# Side-chain changes in a minibinder against a YcgL domain protein

The target is the YcgL domain-containing protein soil367_10130, from Gammaproteobacteria.

Target sequence: MAERAFISIYRSSRREGMYLYMKRGVSFDELPEALRQQFGKPAHAMDLVLTPDRKLARVDAAKVLDSVADKGFFLQMPPQPEANFPNTNPYIQSPETGAGS

Starting minibinder sequence: SFPIRSFLRRLINLIYFFRNVLPGNSPDVRRMARELREEFRRYEGRMSEEQRRYAREIFRRIERLINQ

Predicted complex (target, then binder):
């Protein structure tokens, strides 16, 4: 099993729910072109030391560590589409507010 | 001036982060939430009452995730 690693986590600008885990020292520009185009401009979310027993929300930390050791990154695809939270600022006037609710 | 839209976006992004990356009981998640709450406390006087209510609702959702 892979040991711990220093990881930077990025949020995709193009795909909600898509996250990229990168080993420290790996540059986004070094990643495959297809991935970079799909992911868009990365937005830094967090840095952490990831261990195999670290509890993550959706994926096994050991799987992430194996991918990072092998390729320098792990790409987490979005979950099934489910819009649980509005992505808009409610203080921007919305056409729906004319419904009289 | 305080960038309210960016702040509200960062709050929502934290909800998505909790759901997709780290569970709410993580010390890192608690730190991120604490930093955003401190920022809210510092700048809430520059927000409208509606913006404050929206932010407080999102913070309540964050607290529920942290306390699970």
């Amino acid at each position: 099993m892979a040991e711990r690693a220093f990881i930077s986590i990025y949020r995709s600008s193009r795909r909600e729910g898509m996250y990229l885990y990168m080993k420290r020292g790996v540059s986004f520009d070094e990643l495959p072109e297809a991935l970079r185009q799909q992911f868009g401009k990365p937005a830094h979310a967090m840095d952490l030391v990831l261990t195999p027993d670290r509890k993550l929300a959706r994926v096994d930390a050991a799987k992430v560590l194996d991918s990072v050791a092998d390729k320098g990154f792990f790409l987490q695809m979005p979950p099934q589409p489910e819009a649980n939270f509005p992505n808009t600022n409610p203080y921007i006037q919305s056409p729906e507010t004319g419904a009289g609710s | 001036s305080f960038p309210i839209r960016s702040f509200l976006r960062r709050l929502i992004n934290l909800i998505y982060f909790f759901r997709n990356v780290l569970p709410g009981n993580s010390p890192d998640v608690r730190r991120m939430a604490r930093e955003l709450r401190e920022e809210f406390r510092r700048y809430e006087g520059r927000m409208s009452e509606e913006q404050r209510r929206y932010a407080r609702e999102i913070f309540r959702r964050i607290e529920r995730l942290i306390n699970q």

Every structure and outcome here comes from a computer prediction, and no binding was measured.

## D28E

Binder Asp28, in helix 2, lies against target Met46 and forms a salt bridge with target Arg54. What happens when D28E lengthens it by one carbon?

The mutant ranks better than the starting design and becomes the baseline. Glu28 keeps both interactions, while binder Phe17 loses target Tyr19 and binder Glu50 loses target Tyr91. The longer acid may reach the arginine more comfortably, though the contacts alone do not explain the gain.

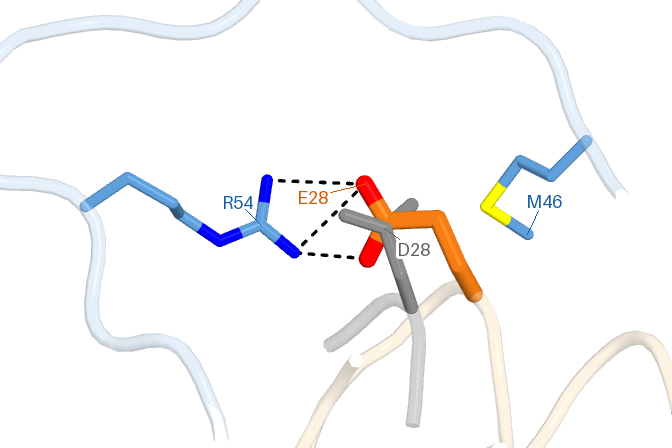
D28E, with the old side chain in gray, the new one in orange, and target Met46 and Arg54 in blue. Each close-up shows one of several predicted models, with close polar atoms joined by dashes; the text goes by what most predictions agree on, which may be fewer bonds.

## R9V and L22Y

Binder Arg9, in helix 1, grazes target Glu16 and Pro95, while binder Leu22, in a loop, rests on target Met46. How do R9V and L22Y fare together?

Predicted binding is greatly reduced, and both changes are dropped. The mutant cannot be placed reliably on the target. Tyrosine may be too bulky for the leucine's site, but its effect cannot be separated from that of R9V.

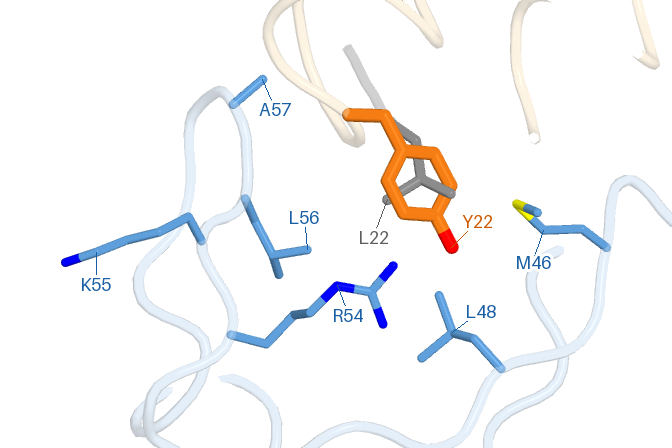
L22Y beside target Met46, Leu48 and Arg54 through Ala57.

## N13Y and R19M

In binder helix 1, Asn13 touches target Arg11, and Arg19 brushes target Ala57, Arg58 and Phe85. What follows from N13Y with R19M?

The pair scores far below the baseline, which stays. No trustworthy binding arrangement emerges. Crowding near target Arg11 or the loss of a positive charge could be responsible.

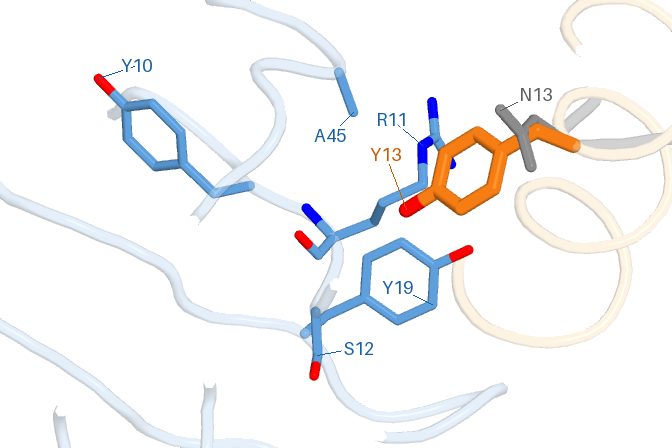
N13Y, overlaid on the baseline's pose, near target Arg11, Tyr19 and Ala45.

## F17Q

Binder Phe17, in helix 1, sits against the target's strand residues Ala45 and Met46. What does F17Q do?

This mutant is expected to be a much weaker binder and is set aside. Its position on the target is uncertain. A flexible, polar amide probably cannot replace an aromatic ring on this nonpolar patch.

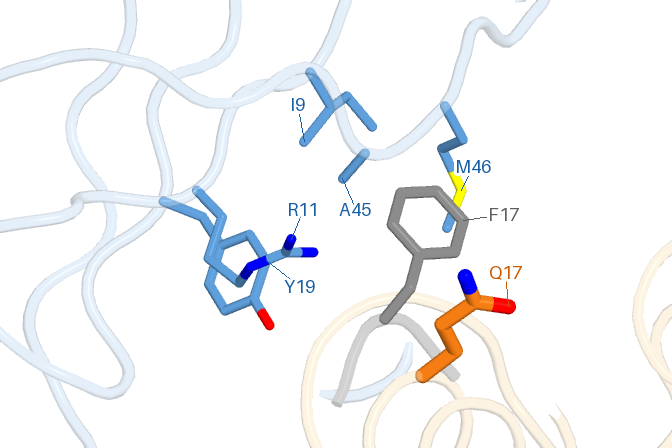
F17Q among target Ile9, Arg11, Tyr19, Ala45 and Met46.

## Y16T and R56E

Binder Tyr16, in helix 1, leans on target Glu16, whereas binder Arg56, in helix 3, has no consistent partner. Where does a mutant with Y16T and R56E rank?

Predicted binding is essentially unchanged, so the baseline is kept. Binder Thr16 touches target Tyr19, and binder Phe17 regains that same neighbor. The ring at position 16 seems dispensable, although the two changes could offset each other.

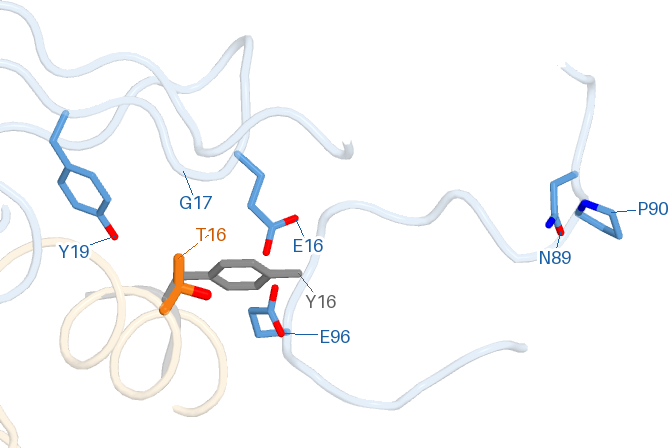
Y16T with nearby target residues, including Glu16, Gly17 and Tyr19.

## N20D

Binder Asn20, in helix 1, nestles against target Tyr19 and Arg58, hydrogen-bonds to that arginine, and has a backbone hydrogen bond to target Gln76. How does the similarly shaped acid of N20D compare?

It is inferior by the score, and Asn20 stays. The modelled complex is unreliable. An acid near arginine might look attractive, but aspartate lacks the amide's hydrogen-bond donor and is costlier to remove from water, either of which may matter here.

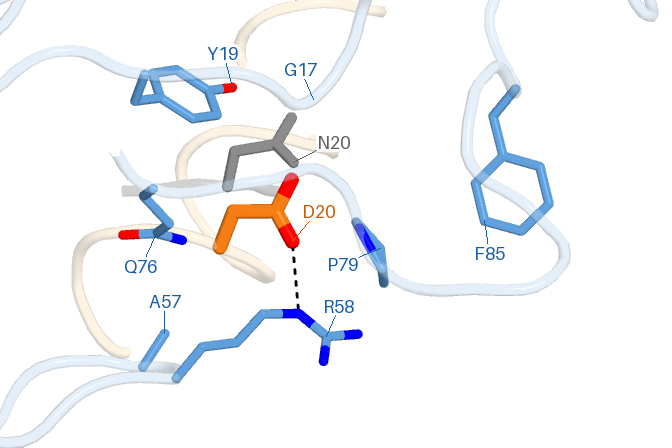
N20D near target Tyr19, Arg58, Gln76 and Pro79.

## I12S and R61Q

Neither Ile12 in binder helix 1 nor Arg61 in helix 3 keeps a lasting contact with the target in the baseline. What is the effect of I12S with R61Q?

The mutant ranks worse and is not kept. Binder Ser12 gains a hydrogen bond to target Asn89, and binder Phe17 meets target Tyr19. These added contacts do not explain the decline, though serine's low helix propensity might contribute.

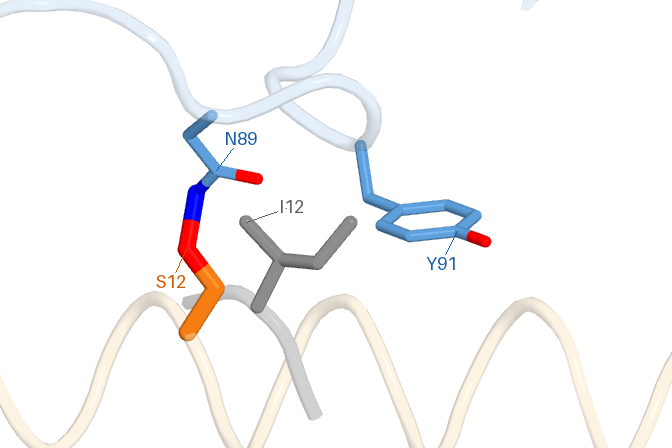
I12S with target Asn89 and Tyr91.

## F17Y

Binder Phe17 covers target Ala45 and Met46. What happens when F17Y adds a hydroxyl to its ring?

Predicted binding is reduced, so phenylalanine remains. Tyr17 keeps both contacts, reaches target Tyr19 and hydrogen-bonds to target Arg11. Binder Val21 and Leu22 gain target Met46 and Leu48 respectively, but binder Glu28 and Met32 lose target Met46, and binder Tyr16 loses target Glu16. Accommodating a polar group here may cost more than the new hydrogen bond returns.

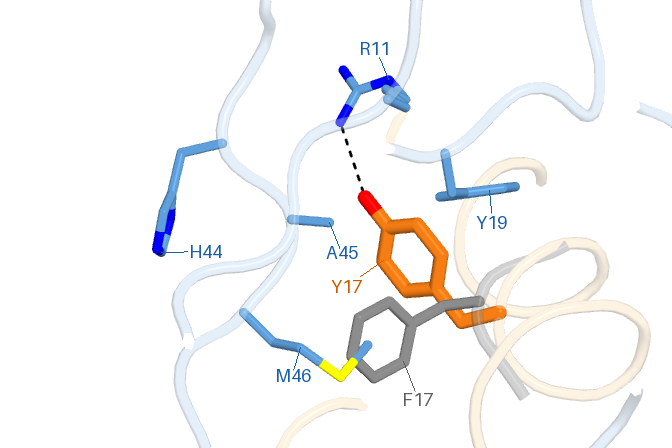
F17Y, with the earlier binder overlaid on the new pose, near target Arg11, Tyr19, Ala45 and Met46.

## P23E and R61F

The binder's loop residue Pro23 lies along target Lys55 and Leu56, while binder Arg61 has no regular partner. How does P23E with R61F perform?

It scores below the baseline, and neither change is retained. The binder's placement is in doubt. Proline may hold the loop in a shape that glutamate cannot, but an exposed phenylalanine at position 61 could also be a liability.

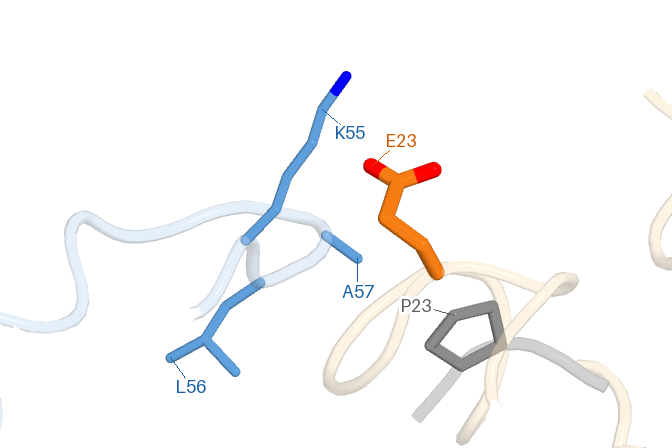
P23E alongside target Lys55, Leu56 and Ala57.

## V21L

Val21, at the end of binder helix 1, contacts target Ile9, Tyr19 and Tyr21, and shares a main-chain hydrogen bond with target Ala57. What does the extra carbon of V21L bring?

The mutant ranks far worse, leaving the baseline in place. No dependable complex is predicted. Since both residues are hydrophobic, the likely issue is size or shape: the site seems to suit valine's short, branched side chain.

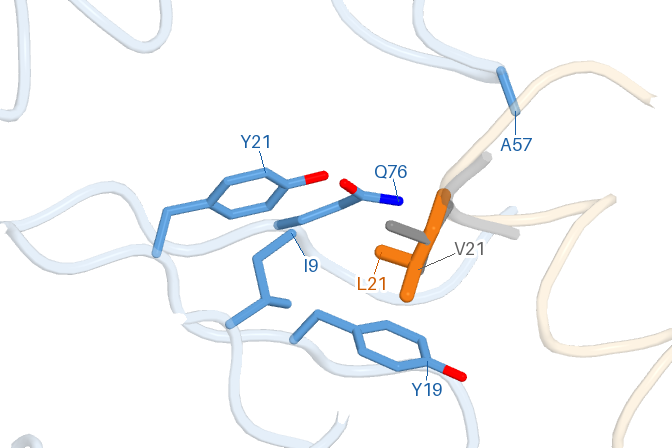
V21L among target Ile9, Tyr19, Tyr21, Ala57 and Gln76.

## I12R and I15Y

Ile12 and Ile15, a turn apart on binder helix 1, make no persistent target contacts. What comes of I12R with I15Y?

Predicted binding is improved, and this mutant becomes the baseline. Arg12 forms a salt bridge with target Glu16, and both new side chains lie against target Phe85. Binder Leu8, Phe17 and Ile58 also pick up target Ile92, Tyr19 and Phe85 respectively. The longer side chains probably extend the interface onto the target's loops, though neither change can be credited alone.

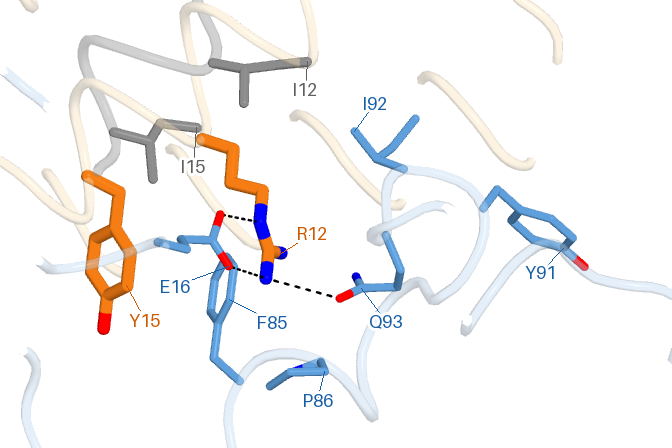
I12R and I15Y near target Glu16, Phe85, Pro86 and Ile92.

## Y54E

Binder Tyr54, in helix 3, rests against target Asn89 and Ile92. How does Y54E affect the design?

The mutant is expected to be a weaker binder and is not adopted. Glu54 finds no stable partner, and the binder shifts on the target. Binder Leu8 loses target Ile92, and binder Arg12 loses both target Glu16 and Phe85. The ring may help steady this side of the interface.

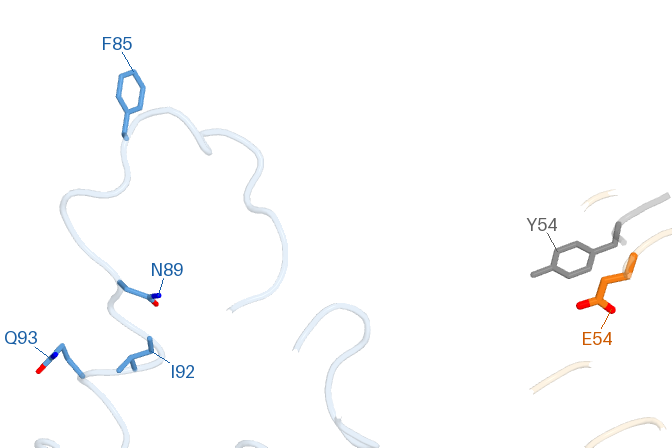
Y54E with target Phe85, Asn89, Ile92 and Gln93.

## N20A and V21W

Binder Asn20 now touches target Tyr19, Arg58 and Pro79, with its hydrogen bonds to Arg58 and Gln76 intact. Binder Val21 still meets target Ile9, Tyr19, Tyr21 and Ala57. What if N20A shrinks one while V21W enlarges the other?

The result is far inferior by the score, and the baseline stands. No credible bound position is found. Alanine cannot make side-chain hydrogen bonds and tryptophan probably overfills the valine's site, so either could account for the drop.

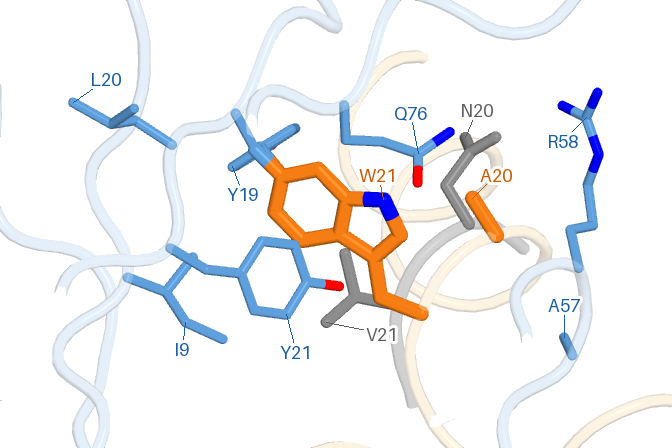
N20A and V21W amid target Ile9, Tyr19, Tyr21, Arg58 and Gln76.

## Y54Q

Binder Tyr54 contacts target Asn89 and Ile92. How does an uncharged replacement, Y54Q, behave?

It ranks worse, so tyrosine is retained. Gln54 only skims target Asn87, and binder Leu8 again loses target Ile92. Because acid and amide both fall short, the missing ring is a likelier cause than negative charge.

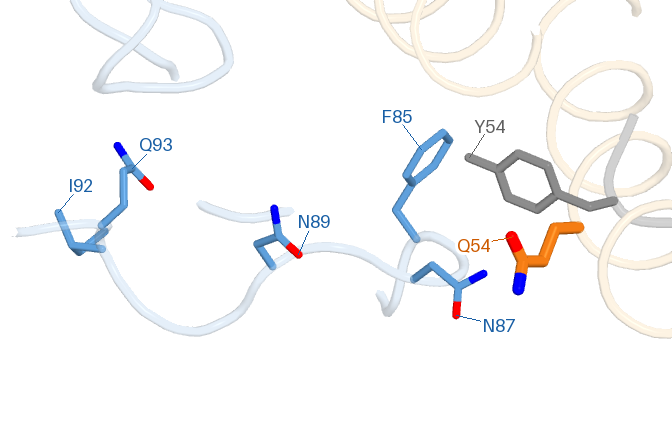
Y54Q near target Asn87, Asn89 and Ile92.

## F18M

Binder Phe18, in helix 1, makes only glancing contact with target Ala57. What does F18M do?

The mutant scores far above the baseline and replaces it. Met18 is just as marginal at the interface, while binder Pro23 gains target Ala57 and binder Leu8 loses target Ile92. These contacts hardly explain so large a gain. One possibility is that flexible methionine lets the binder's own helices and loop settle more favorably.

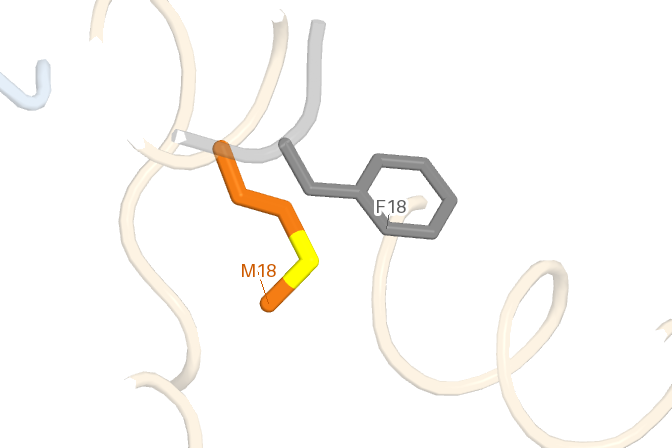
F18M, with no target residue near enough to be drawn.

## V21D

Binder Val21 now sits against target Tyr19 and Tyr21, keeping its main-chain bond to target Ala57. What is the consequence of V21D?

Predicted binding is sharply reduced, and valine stays. The prediction settles on no reliable pose. Aspartate is close to valine in size, but burying its charge against aromatic rings is probably costly.

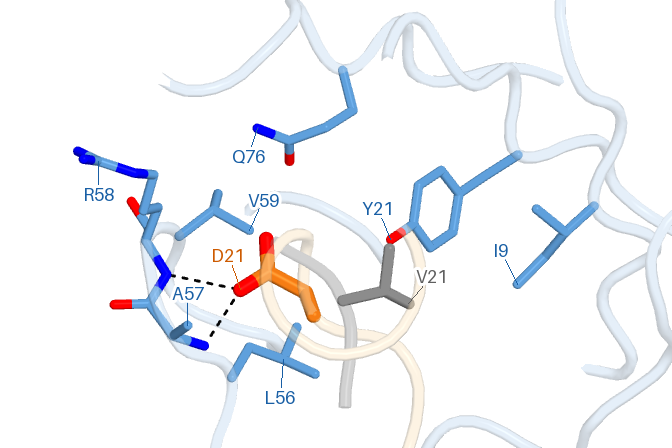
V21D near target Ile9, Tyr21, Ala57 and Gln76.

## R12T and L22W

Binder Arg12 forms a salt bridge with target Glu16, touches target Phe85 and hydrogen-bonds to the backbone of target Pro86. Binder Leu22 lies on target Met46 and Leu48. How does R12T with L22W rank?

It ranks far worse, and both changes are discarded. Its contacts are too uncertain to read. Threonine cannot form the salt bridge, and tryptophan, like tyrosine earlier, may be too large for position 22, but neither ring is tested alone.

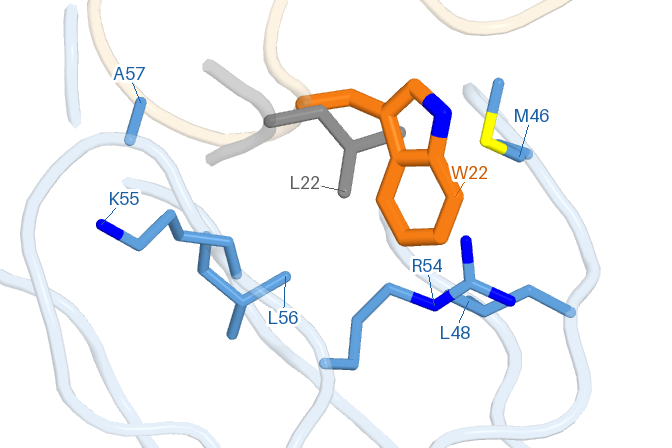
L22W beside target Met46, Leu48 and Arg54 through Ala57.

## Y16I and R19K

Binder Tyr16 touches target Glu16 and Phe85, and binder Arg19 lies against target Glu82 in a salt bridge. What results from Y16I with R19K?

The mutant is superior by the score and becomes the baseline. Ile16 keeps both contacts and adds target Tyr19, whereas Lys19 gives up the salt bridge and merely grazes target Ala57, Arg58 and Glu82. Isoleucine's nonpolar fit may outweigh that loss, though the two contributions are not separated.

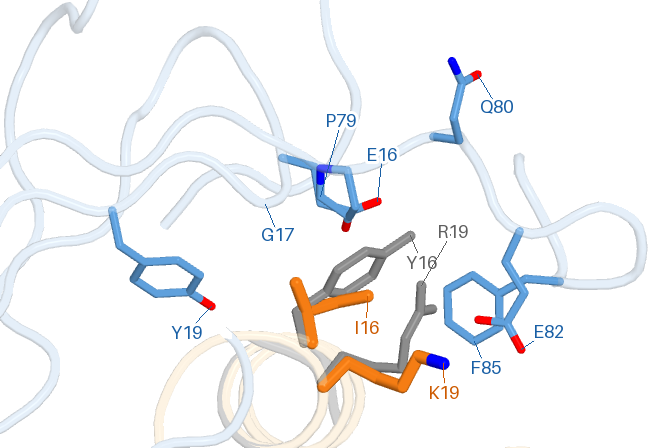
Y16I and R19K near target Glu16, Tyr19, Glu82 and Phe85.

## V21M

Binder Val21 remains against target Tyr19 and Tyr21, hydrogen-bonded through its main chain to target Ala57. How does the flexible side chain of V21M compare?

This mutant is expected to be a much weaker binder and is not carried forward. Met21 preserves those interactions and adds target Ile9, while binder Pro23 loses target Ala57. The contacts do not account for the size of the drop, but the extra length may push the neighboring binder loop outward.

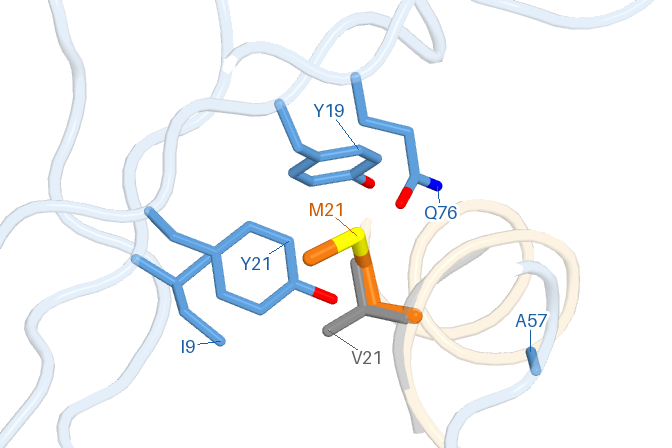
V21M among target Ile9, Tyr19, Tyr21, Ala57 and Gln76.

## I12R, I15Y, Y16I, F18M, R19K and D28E together

The best design of the series carries these six changes. It ranks far better than the start, and its interface is predicted with confidence.

Final sequence: SFPIRSFLRRLRNLYIFMKNVLPGNSPEVRRMARELREEFRRYEGRMSEEQRRYAREIFRRIERLINQ

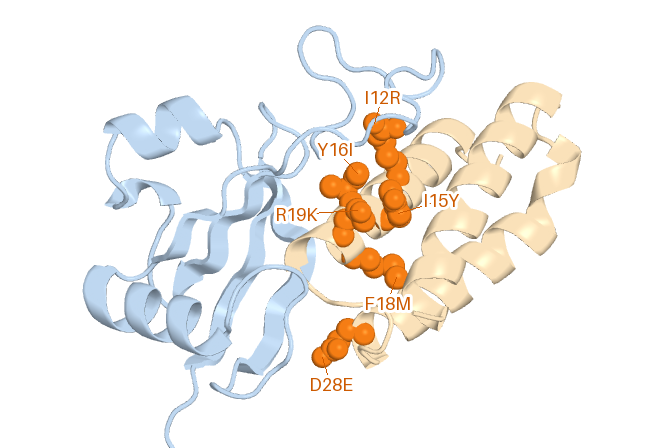
The final complex, with the target in pale blue, the binder in pale orange and the side chains that differ from the start as orange spheres.

## What this target wants from a binder

The predictions favor a closely fitted center, built from binder helix 1 and the following loop. Binder Phe17 supplies a nonpolar ring for target Ile9, Tyr19, Ala45 and Met46. Binder Asn20 offers a neutral amide to target Arg58, and binder Val21 sets a small hydrophobic group against target Tyr19 and Tyr21. Single changes support all three choices. Paired changes suggest keeping binder Asn13 by target Arg11, Leu22 on target Met46 and Leu48, and Pro23 along target Lys55 to Ala57.

Around that center, the predictions favor binder Glu28 opposite target Arg54, tyrosine at binder position 54, and methionine at position 18 despite its scant contact. Binder Arg12 and Tyr15 are favored as a pair, flanking target Phe85 and reaching target Glu16 and Glu82 respectively. Binder Ile16 and Lys19 are likewise favored together.

The predictions argue against larger or charged residues at binder position 21, polar groups at 17, aspartate at 20, loss of the ring at 54 and, less certainly, bulky aromatics at 22. Several mutants gain a hydrogen bond or a contact and still rank worse, so an added interaction is best judged by how the whole interface accommodates it.